Side-chain swaps in a minibinder against a Cytophagales acetyltransferase

A proline marks the site considered here on the target, a ribosomal protein N-acetylase from Cytophagales. It sits in a short helix with a leucine, among acidic and polar side chains. The binder is a helical protein of 78 residues. All structures and binding effects described here are computed, and none is measured.

Target sequence: MKILETERLIIEEANLSDASFFLRLLNSPNWLEFIGDRNIKSLEDATKYVQESLIGSYKEKGFGFYKMSLRANNEPIGAIGFLKREYLEFPDIGYAILPNYESKGYVSEAAKAVLEYGKNKLQLKEIVAFTTEENLASQKILLKIGLYFIDKRILDGEECVYYSTEKC

Starting binder sequence: MRRLAEIVGSPEFRELVERVREVLRAHPDLTPKRRLRIFRPMLRTRFPGVNWRELFDYLQASRDNPYIRPFLEELLGV

Modelled complex:
């Protein structure tokens, strides 16, 4: 289901036909470095991930990670959306993009629109984000889309920089 | 706690190395810093109890090993 469109992008719920794209995305440098490795090695693994982690989240929580595609040709280029993690009080916004599409403003364009959708359509009171201290590009995007730096903390055993839509 | 030698010699670690090398070869323009930042979370997923710094130091100390040396060279960009 299409969630929204931006100037250059279509943001939509993933479906099982996206498994090969997610196999590629989950094994891309940006995903492995910044989101983590889910040990997705085959089309079967990717299909299970799409079914259980993406479609399951849309069904259970009303949100999840969405496929990000170019509006001009429907080419999938990344993913963006919300996760509710057991160790966080609020949903977090996350994103990853294939390397060929970096540094073209796509992530910030999508993130601004997805944040608005989360606040206005999903009525999320607070949305958070976290990344590593070394990921300066992501930190700049989080500030650009209007999140405030809160602190450094340890989440799931890793040191991170933590951001929120709400000031302390 | 598993010993570092046991971990590095395991079939699971061998599979991890092969997968990391596959990613690095598919993306040859990655800097050494980014290669390490990719390896670290992949290691953690498969060996969640392992201290990153201790394992990495062990690998560097083992660079005369003909299996470990090519991996380190790819990882460090040397």
């Amino acid at each position: 289901m299409k969630i929204l469109e931006t100037e250059r992008l279509i943001i939509e719920e993933a479906n099982l036909s996206d498994a090969s794209f997610f196999l590629r995305l989950l094994n891309s440098p940006n995903w492995l470095e910044f989101i983590g490795d889910r040990n997705i090695k085959s089309l079967e693994d990717a299909t299970k991930y799409v079914q259980e982690s993406l479609i399951g989240s849309y069904k259970e929580k009303g949100f999840g990670f969405y496929k990000m595609s170019l509006r001009a040709n429907n080419e999938p280029i990344g993913a963006i959306g919300f996760l509710k993690r057991e160790y966080l009080e609020f949903p977090d916004i996350g994103y990853a993009i294939l390397p060929n599409y970096e540094s073209k403003g796509y992530v910030s364009e999508a993130a601004k629109a997805v944040l608005e959708y989360g606040k206005n359509k999903l009525q999320l009171k607070e949305i958070v984000a976290f990344t590593t201290e070394e990921n300066l590009a992501s930190q700049k995007i989080l500030l650009k889309i209007g999140l405030y730096f809160i602190d450094k903390r340890i989440l799931d055993g890793e040191e991170c920089v933590y951001y929120s839509t709400e000031k302390c | 706690m598993r010993r570092l030698a046991e971990i590095v010699g395991s079939p699971e670690f061998r599979e991890l190395v092969e997968r990391v090398r596959e990613v690095l070869r598919a993306h040859p323009d990655l800097t050494p810093k980014r290669r390490l930042r990719i390896f670290r979370p992949m290691l953690r997923t498969r060996f969640p109890g392992v201290n990153w710094r201790e394992l990495f130091d062990y690998l560097q100390a083992s660079r005369d090993n003909p299996y470990i040396r090519p991996f380190l060279e790819e990882l460090l960009g040397v």

In each round, a script applies a set of swaps to the best design so far. Swapped residues always belong to the binder.

Round 1 makes Val23→Trp in helix 2 and Arg44→Glu in helix 3. Val23 rests against target Leu32, while Arg44 forms a salt bridge with target Glu158 and a hydrogen bond to the backbone of target Asp156. Relative to the starting design, predicted affinity is sharply lowered. No reliable bound structure emerges. Glutamate would face a like charge and tryptophan may crowd the leucine, so either could be responsible.

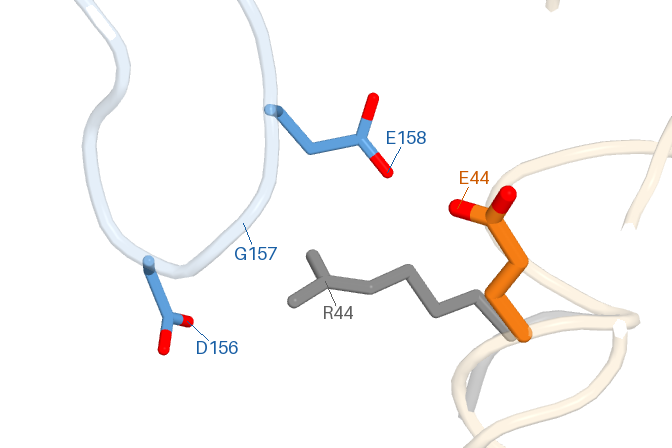
Arg44→Glu, laid onto the earlier pose near target Asp156 and Glu158, with the old side chain gray, the new one orange and target residues blue. Here and below, any dashes link polar atoms that lie close in one sampled model; a bond that most other predictions lack is treated as absent in the text.

Round 2 brings Ile38→Tyr and Pro41→Met, both in helix 3. Ile38 lies against target Pro29 and Leu32, and Pro41 only grazes target Leu32, Glu33 and Asp37. Per the model, the pair probably lowers affinity. The variant's placement is uncertain. Both new side chains are larger and may not fit where the helix approaches the target.

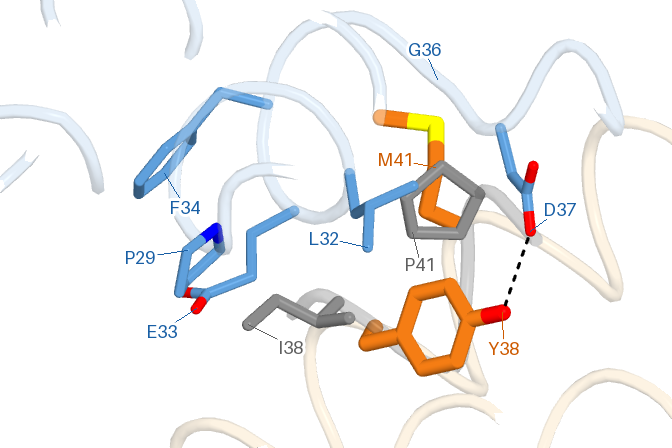
Ile38→Tyr and Pro41→Met near target Pro29, Leu32, Glu33 and Asp37.

Round 3 combines Glu15→Arg in helix 2 with Arg34→Phe and Arg46→Glu in helix 3. Glu15 pairs with target Lys41. Arg34 and Arg46 form salt bridges with target Glu33 and Asp37, respectively, and hydrogen bonds with target Asn30 and Asn39. The computed outcome is a large loss of binding, with no dependable pose. Each swap removes a complementary charge, and the reversals probably add repulsion.

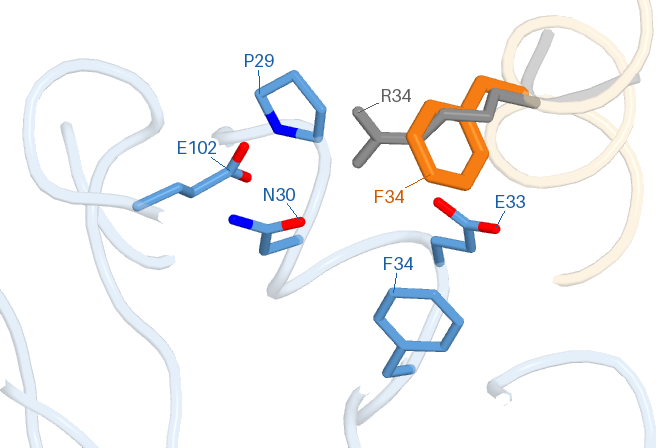
Arg34→Phe, laid onto the earlier pose near target Asn30, Glu33 and Glu102.

Round 4 introduces Arg34→Ile, Ile38→Val and Pro41→Gln. The old residues supply the bonds to target Asn30 and Glu33, the packing on target Pro29 and Leu32, and a glancing contact nearby. This variant's predicted binding falls far short of the best design so far. Its position on the target is unresolved. Losing the arginine's charge or adding bulk at position 41 could explain this, while valine differs from isoleucine only modestly.

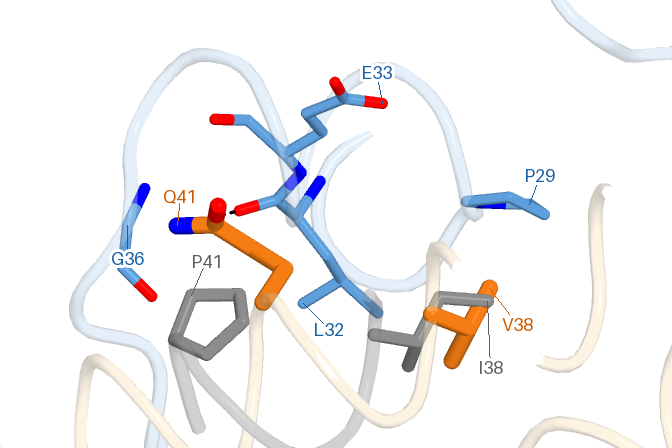
Ile38→Val and Pro41→Gln near target Pro29, Leu32, Glu33 and Gly36.

Round 5 makes Leu30→Val, in the loop before helix 3, and Arg37→Gln, within that helix. Leu30 touches target Pro29, and Arg37 lies against target Glu33 and Glu134, forming a salt bridge with the former. Under these swaps, the interaction is expected to be strongly disfavored. The model cannot place the binder with confidence. Glutamine cannot replace the ionic bond, and the shorter valine may fail to reach the proline.

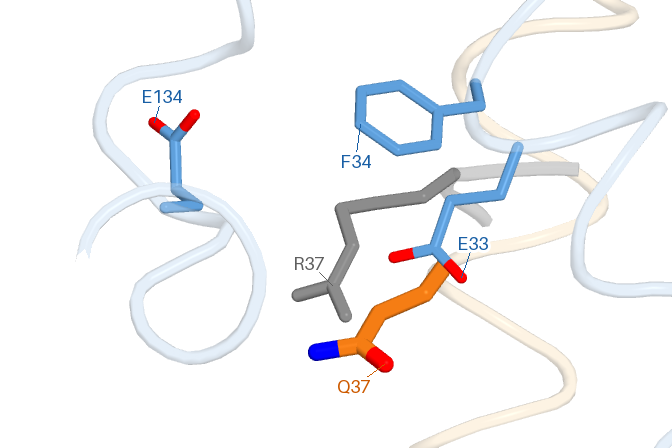
Arg37→Gln near target Glu33, Phe34 and Glu134.

Round 6 pairs Arg44→His with Arg46→Glu, replacing the arginines that engage target Glu158 and Asp37. The pair amounts to a downgrade in predicted binding, and the bound arrangement is unclear. Histidine is shorter and mostly uncharged, and glutamate is negative, so the helix probably complements this acidic surface less well.

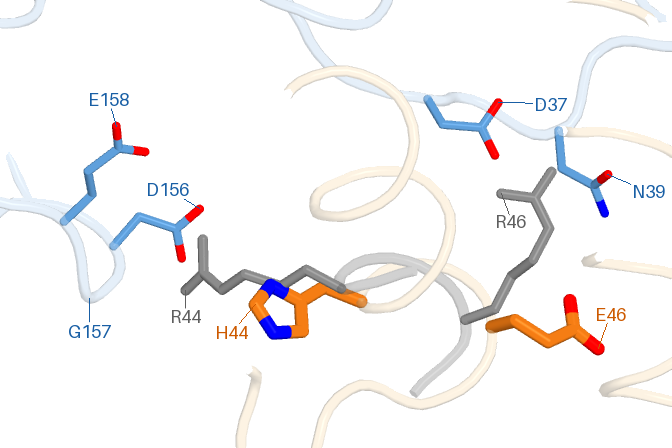
Arg44→His and Arg46→Glu near target Asp37, Asn39 and Glu158.

Round 7 tries His27→Tyr, in the loop after helix 2, and Thr45→Ser in helix 3. His27 contacts target Pro29, and Thr45 rests on target Asp37 and hydrogen-bonds to its backbone. Relative to the best design so far, predicted affinity is greatly raised, and both swaps are carried forward. Tyr27 spreads across target Ser28, Pro29 and Pro99, Ser45 keeps the backbone bond, and binder Arg34 gains a salt bridge with target Glu102. Aromatic rings stack well on prolines, making tyrosine a plausible source of the gain, although it is not tested alone.

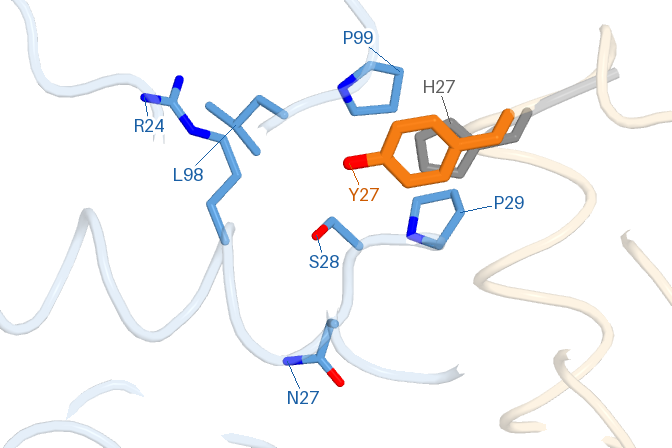
His27→Tyr near target Ser28, Pro29 and Pro99.

Round 8 makes Arg34→Glu, Met42→Ala and Ser45→Glu along helix 3. Arg34 now bridges to target Glu33 and Glu102, Met42 covers target Leu32 and Asp37, and Ser45 bonds to the target Asp37 backbone. According to the model, the set probably lowers affinity by a wide margin. No trustworthy complex results. The likely causes are new negative charges beside the target's carboxylates and the loss of methionine's nonpolar cover.

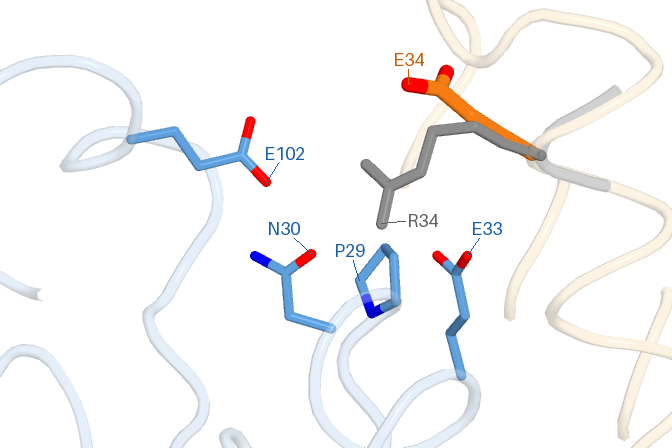
Arg34→Glu, laid onto the earlier pose near target Asn30, Glu33 and Glu102.

Round 9 applies Trp52→Phe and Arg53→Lys in helix 4, with Val78→Gln at the C-terminus. None of the old residues makes lasting contact with the target. The computed outcome is a gain in binding, and all three swaps are kept. The new residues also stay off the interface, so contacts do not explain the improvement.

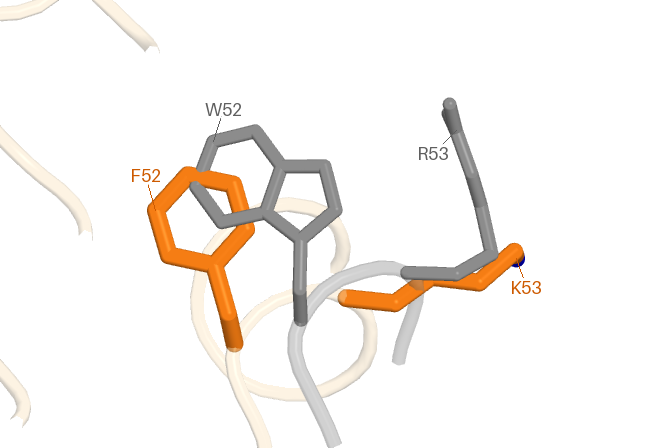
Trp52→Phe and Arg53→Lys, with no target residue close enough to be drawn.

Round 10 introduces Tyr27→Met and Ile38→Lys. Both old residues touch target Pro29, with the tyrosine also reaching target Ser28 and Pro99, and the isoleucine target Leu32. In the prediction, this variant's binding greatly underperforms the best design so far. The binder finds no convincing position. Methionine lacks a flat ring, and lysine brings charge to a nonpolar patch, so both may weaken packing around the proline.

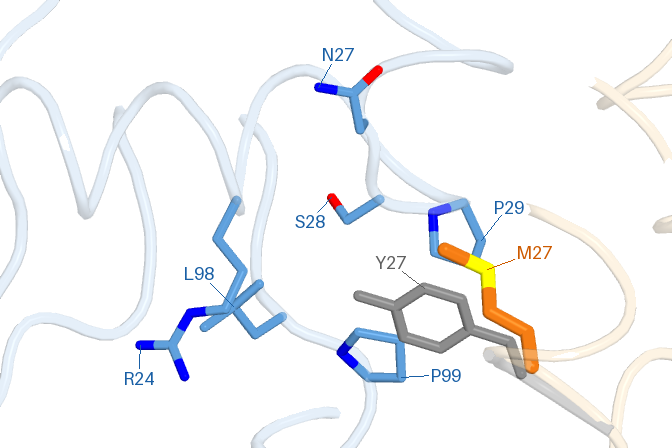
Tyr27→Met, laid onto the earlier pose near target Ser28, Pro29 and Pro99.

Round 11 combines Glu15→Lys, Pro41→Asp and Arg46→Glu. Glu15 pairs with target Lys41, Pro41 brushes target Leu32, Gly36 and Asp37, and Arg46 bonds with target Asp37 and Asn39. With these swaps, the modelled interaction is heavily disfavored. Lys15 holds no steady contact, Asp41 skims target Leu32 and Glu33, and Glu46 keeps a hydrogen bond to target Asn39 but loses the salt bridge. Broken ion pairs and extra negative charge near acidic residues are the probable causes.

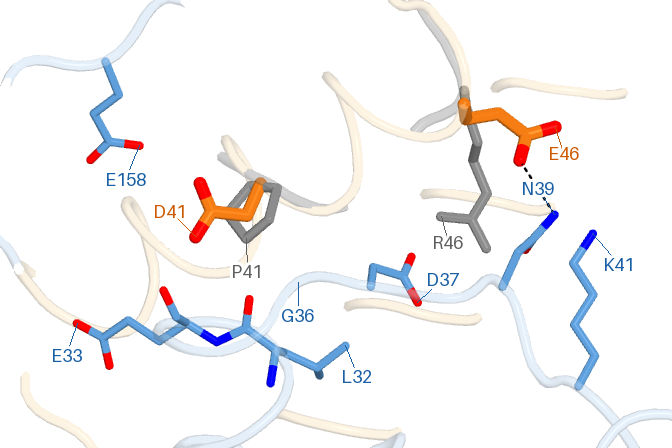
Arg46→Glu and Pro41→Asp near target Leu32, Glu33, Asp37 and Asn39.

Round 12 makes Ile38→Tyr and Pro41→Lys, replacing the isoleucine on target Pro29 and Leu32 and the lightly touching proline. This counts as a major downgrade to expected binding, with no well-defined pose. Lysine might seem suited to the acidic surroundings, but crowding may outweigh charge. Tyrosine, shared with round 2, could also account for both results.

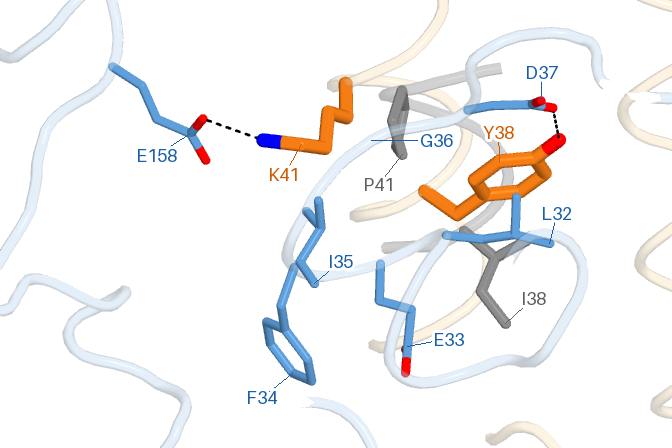
Pro41→Lys and Ile38→Tyr near target Leu32, Glu33, Gly36 and Asp37.

Round 13 brings Arg19→Gln in helix 2, Tyr27→Ile and Met42→Arg. At this stage Arg19 hydrogen-bonds to target Asn27, Tyr27 lies across target Ser28, Pro29 and Pro99, and Met42 meets target Leu32 and Asp37. Against the best design so far, computed affinity is much reduced. The binding mode is left undetermined. Isoleucine probably covers the prolines poorly, arginine may suit the leucine less well than methionine, and glutamine shortens the reach of position 19.

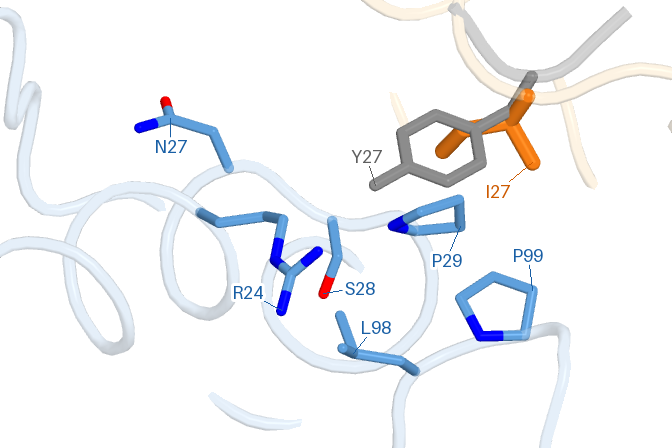
Tyr27→Ile, laid onto the earlier pose near target Ser28, Pro29 and Pro99.

Round 14 tries Ile38→Val and Pro41→Gly, with Leu55→Ala in helix 4. Ile38 sits on target Pro29 and Leu32, Pro41 makes only marginal contact, and Leu55 has no persistent target partner. Per the model, the set probably boosts affinity, and it is carried forward. Val38 preserves the isoleucine's contacts, Gly41 just brushes target Leu32 and Glu33, and Ala55 remains off the interface. Smaller residues may let helix 3 settle more comfortably, though no swap is isolated. Valine's presence here suggests that the loss in round 4 arises from its companion swaps.

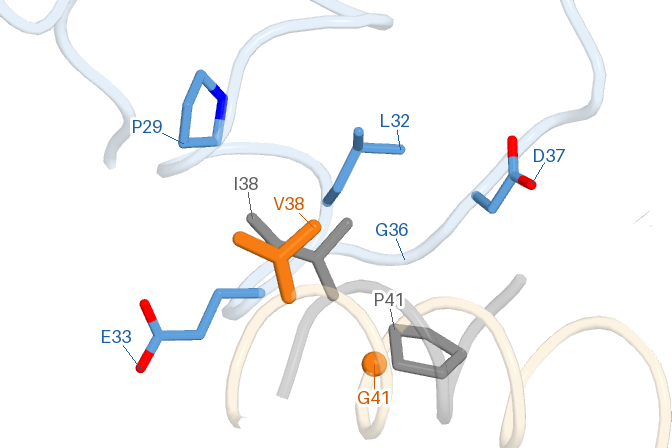
Ile38→Val and Pro41→Gly near target Pro29, Leu32, Glu33 and Asp37.

Round 15 makes Arg21→Lys, Lys33→Glu and Ala61→Arg, in helices 2, 3 and 4, respectively. None of these positions consistently touches the target. The predicted outcome is no real change in binding, and the swaps are not retained. The new side chains also lack steady contacts, which probably explains why even a charge reversal is tolerated.

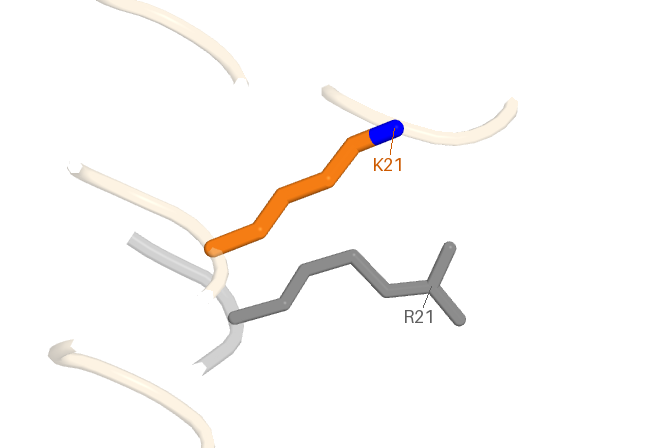
Arg21→Lys, with no target residue close enough to be drawn.

Round 16 introduces Tyr27→Ile, Leu30→Phe and Arg37→Ala. Tyr27 and Leu30 both contact target Pro29, and Arg37 forms a salt bridge with target Glu33. The variant's modelled binding trails far behind the best design so far, and no credible pose is found. Disturbed packing around the proline and the missing salt bridge may both contribute.

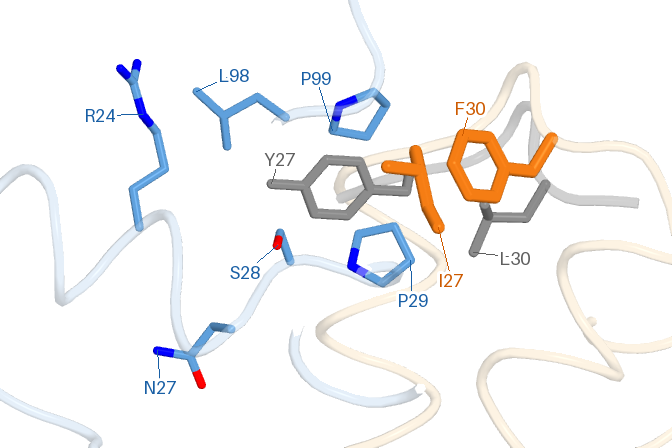
Tyr27→Ile and Leu30→Phe near target Ser28, Pro29 and Pro99.

The best design overall comes from round 14. It carries His27→Tyr, Ile38→Val, Pro41→Gly, Thr45→Ser, Trp52→Phe, Arg53→Lys, Leu55→Ala and Val78→Gln. It is predicted to bind far better than the starting design, through a confidently modelled interface.

Final binder sequence: MRRLAEIVGSPEFRELVERVREVLRAYPDLTPKRRLRVFRGMLRSRFPGVNFKEAFDYLQASRDNPYIRPFLEELLGQ

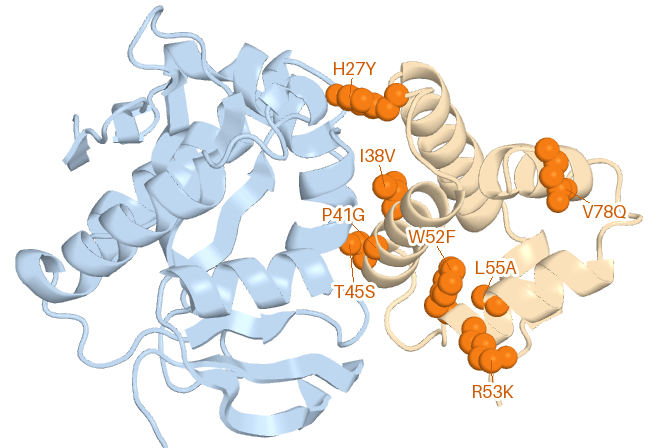
The whole final complex, with the target pale blue, the binder pale orange and side chains that differ from the start as orange spheres.

Because the swaps come in groups, preferences at single positions are inferences. The predictions favor a closely fitted nonpolar center over target Pro29 and Leu32, built from binder Val23, Leu30, Val38 and Met42, with an aromatic Tyr27 extending to target Pro99. They favor very little bulk at binder position 41 and a small hydroxyl residue at 45 to bond with the target Asp37 backbone.

Around this center, the predictions favor arginines facing the target's acids. In the final model, binder Arg19 pairs with target Asp37, Arg34 with Glu102, Arg37 with Glu33, Arg40 with Glu134 and Glu158, and Arg44 with Glu158. Binder Glu15 and Arg46 are not among the final contacts, but every variant reversing their charges is predicted to bind worse. The changes to avoid, on these predictions, are removing interface arginines, adding acids to the contact face of helix 3, losing the ring at position 27, and placing large or charged side chains at 38 or 41.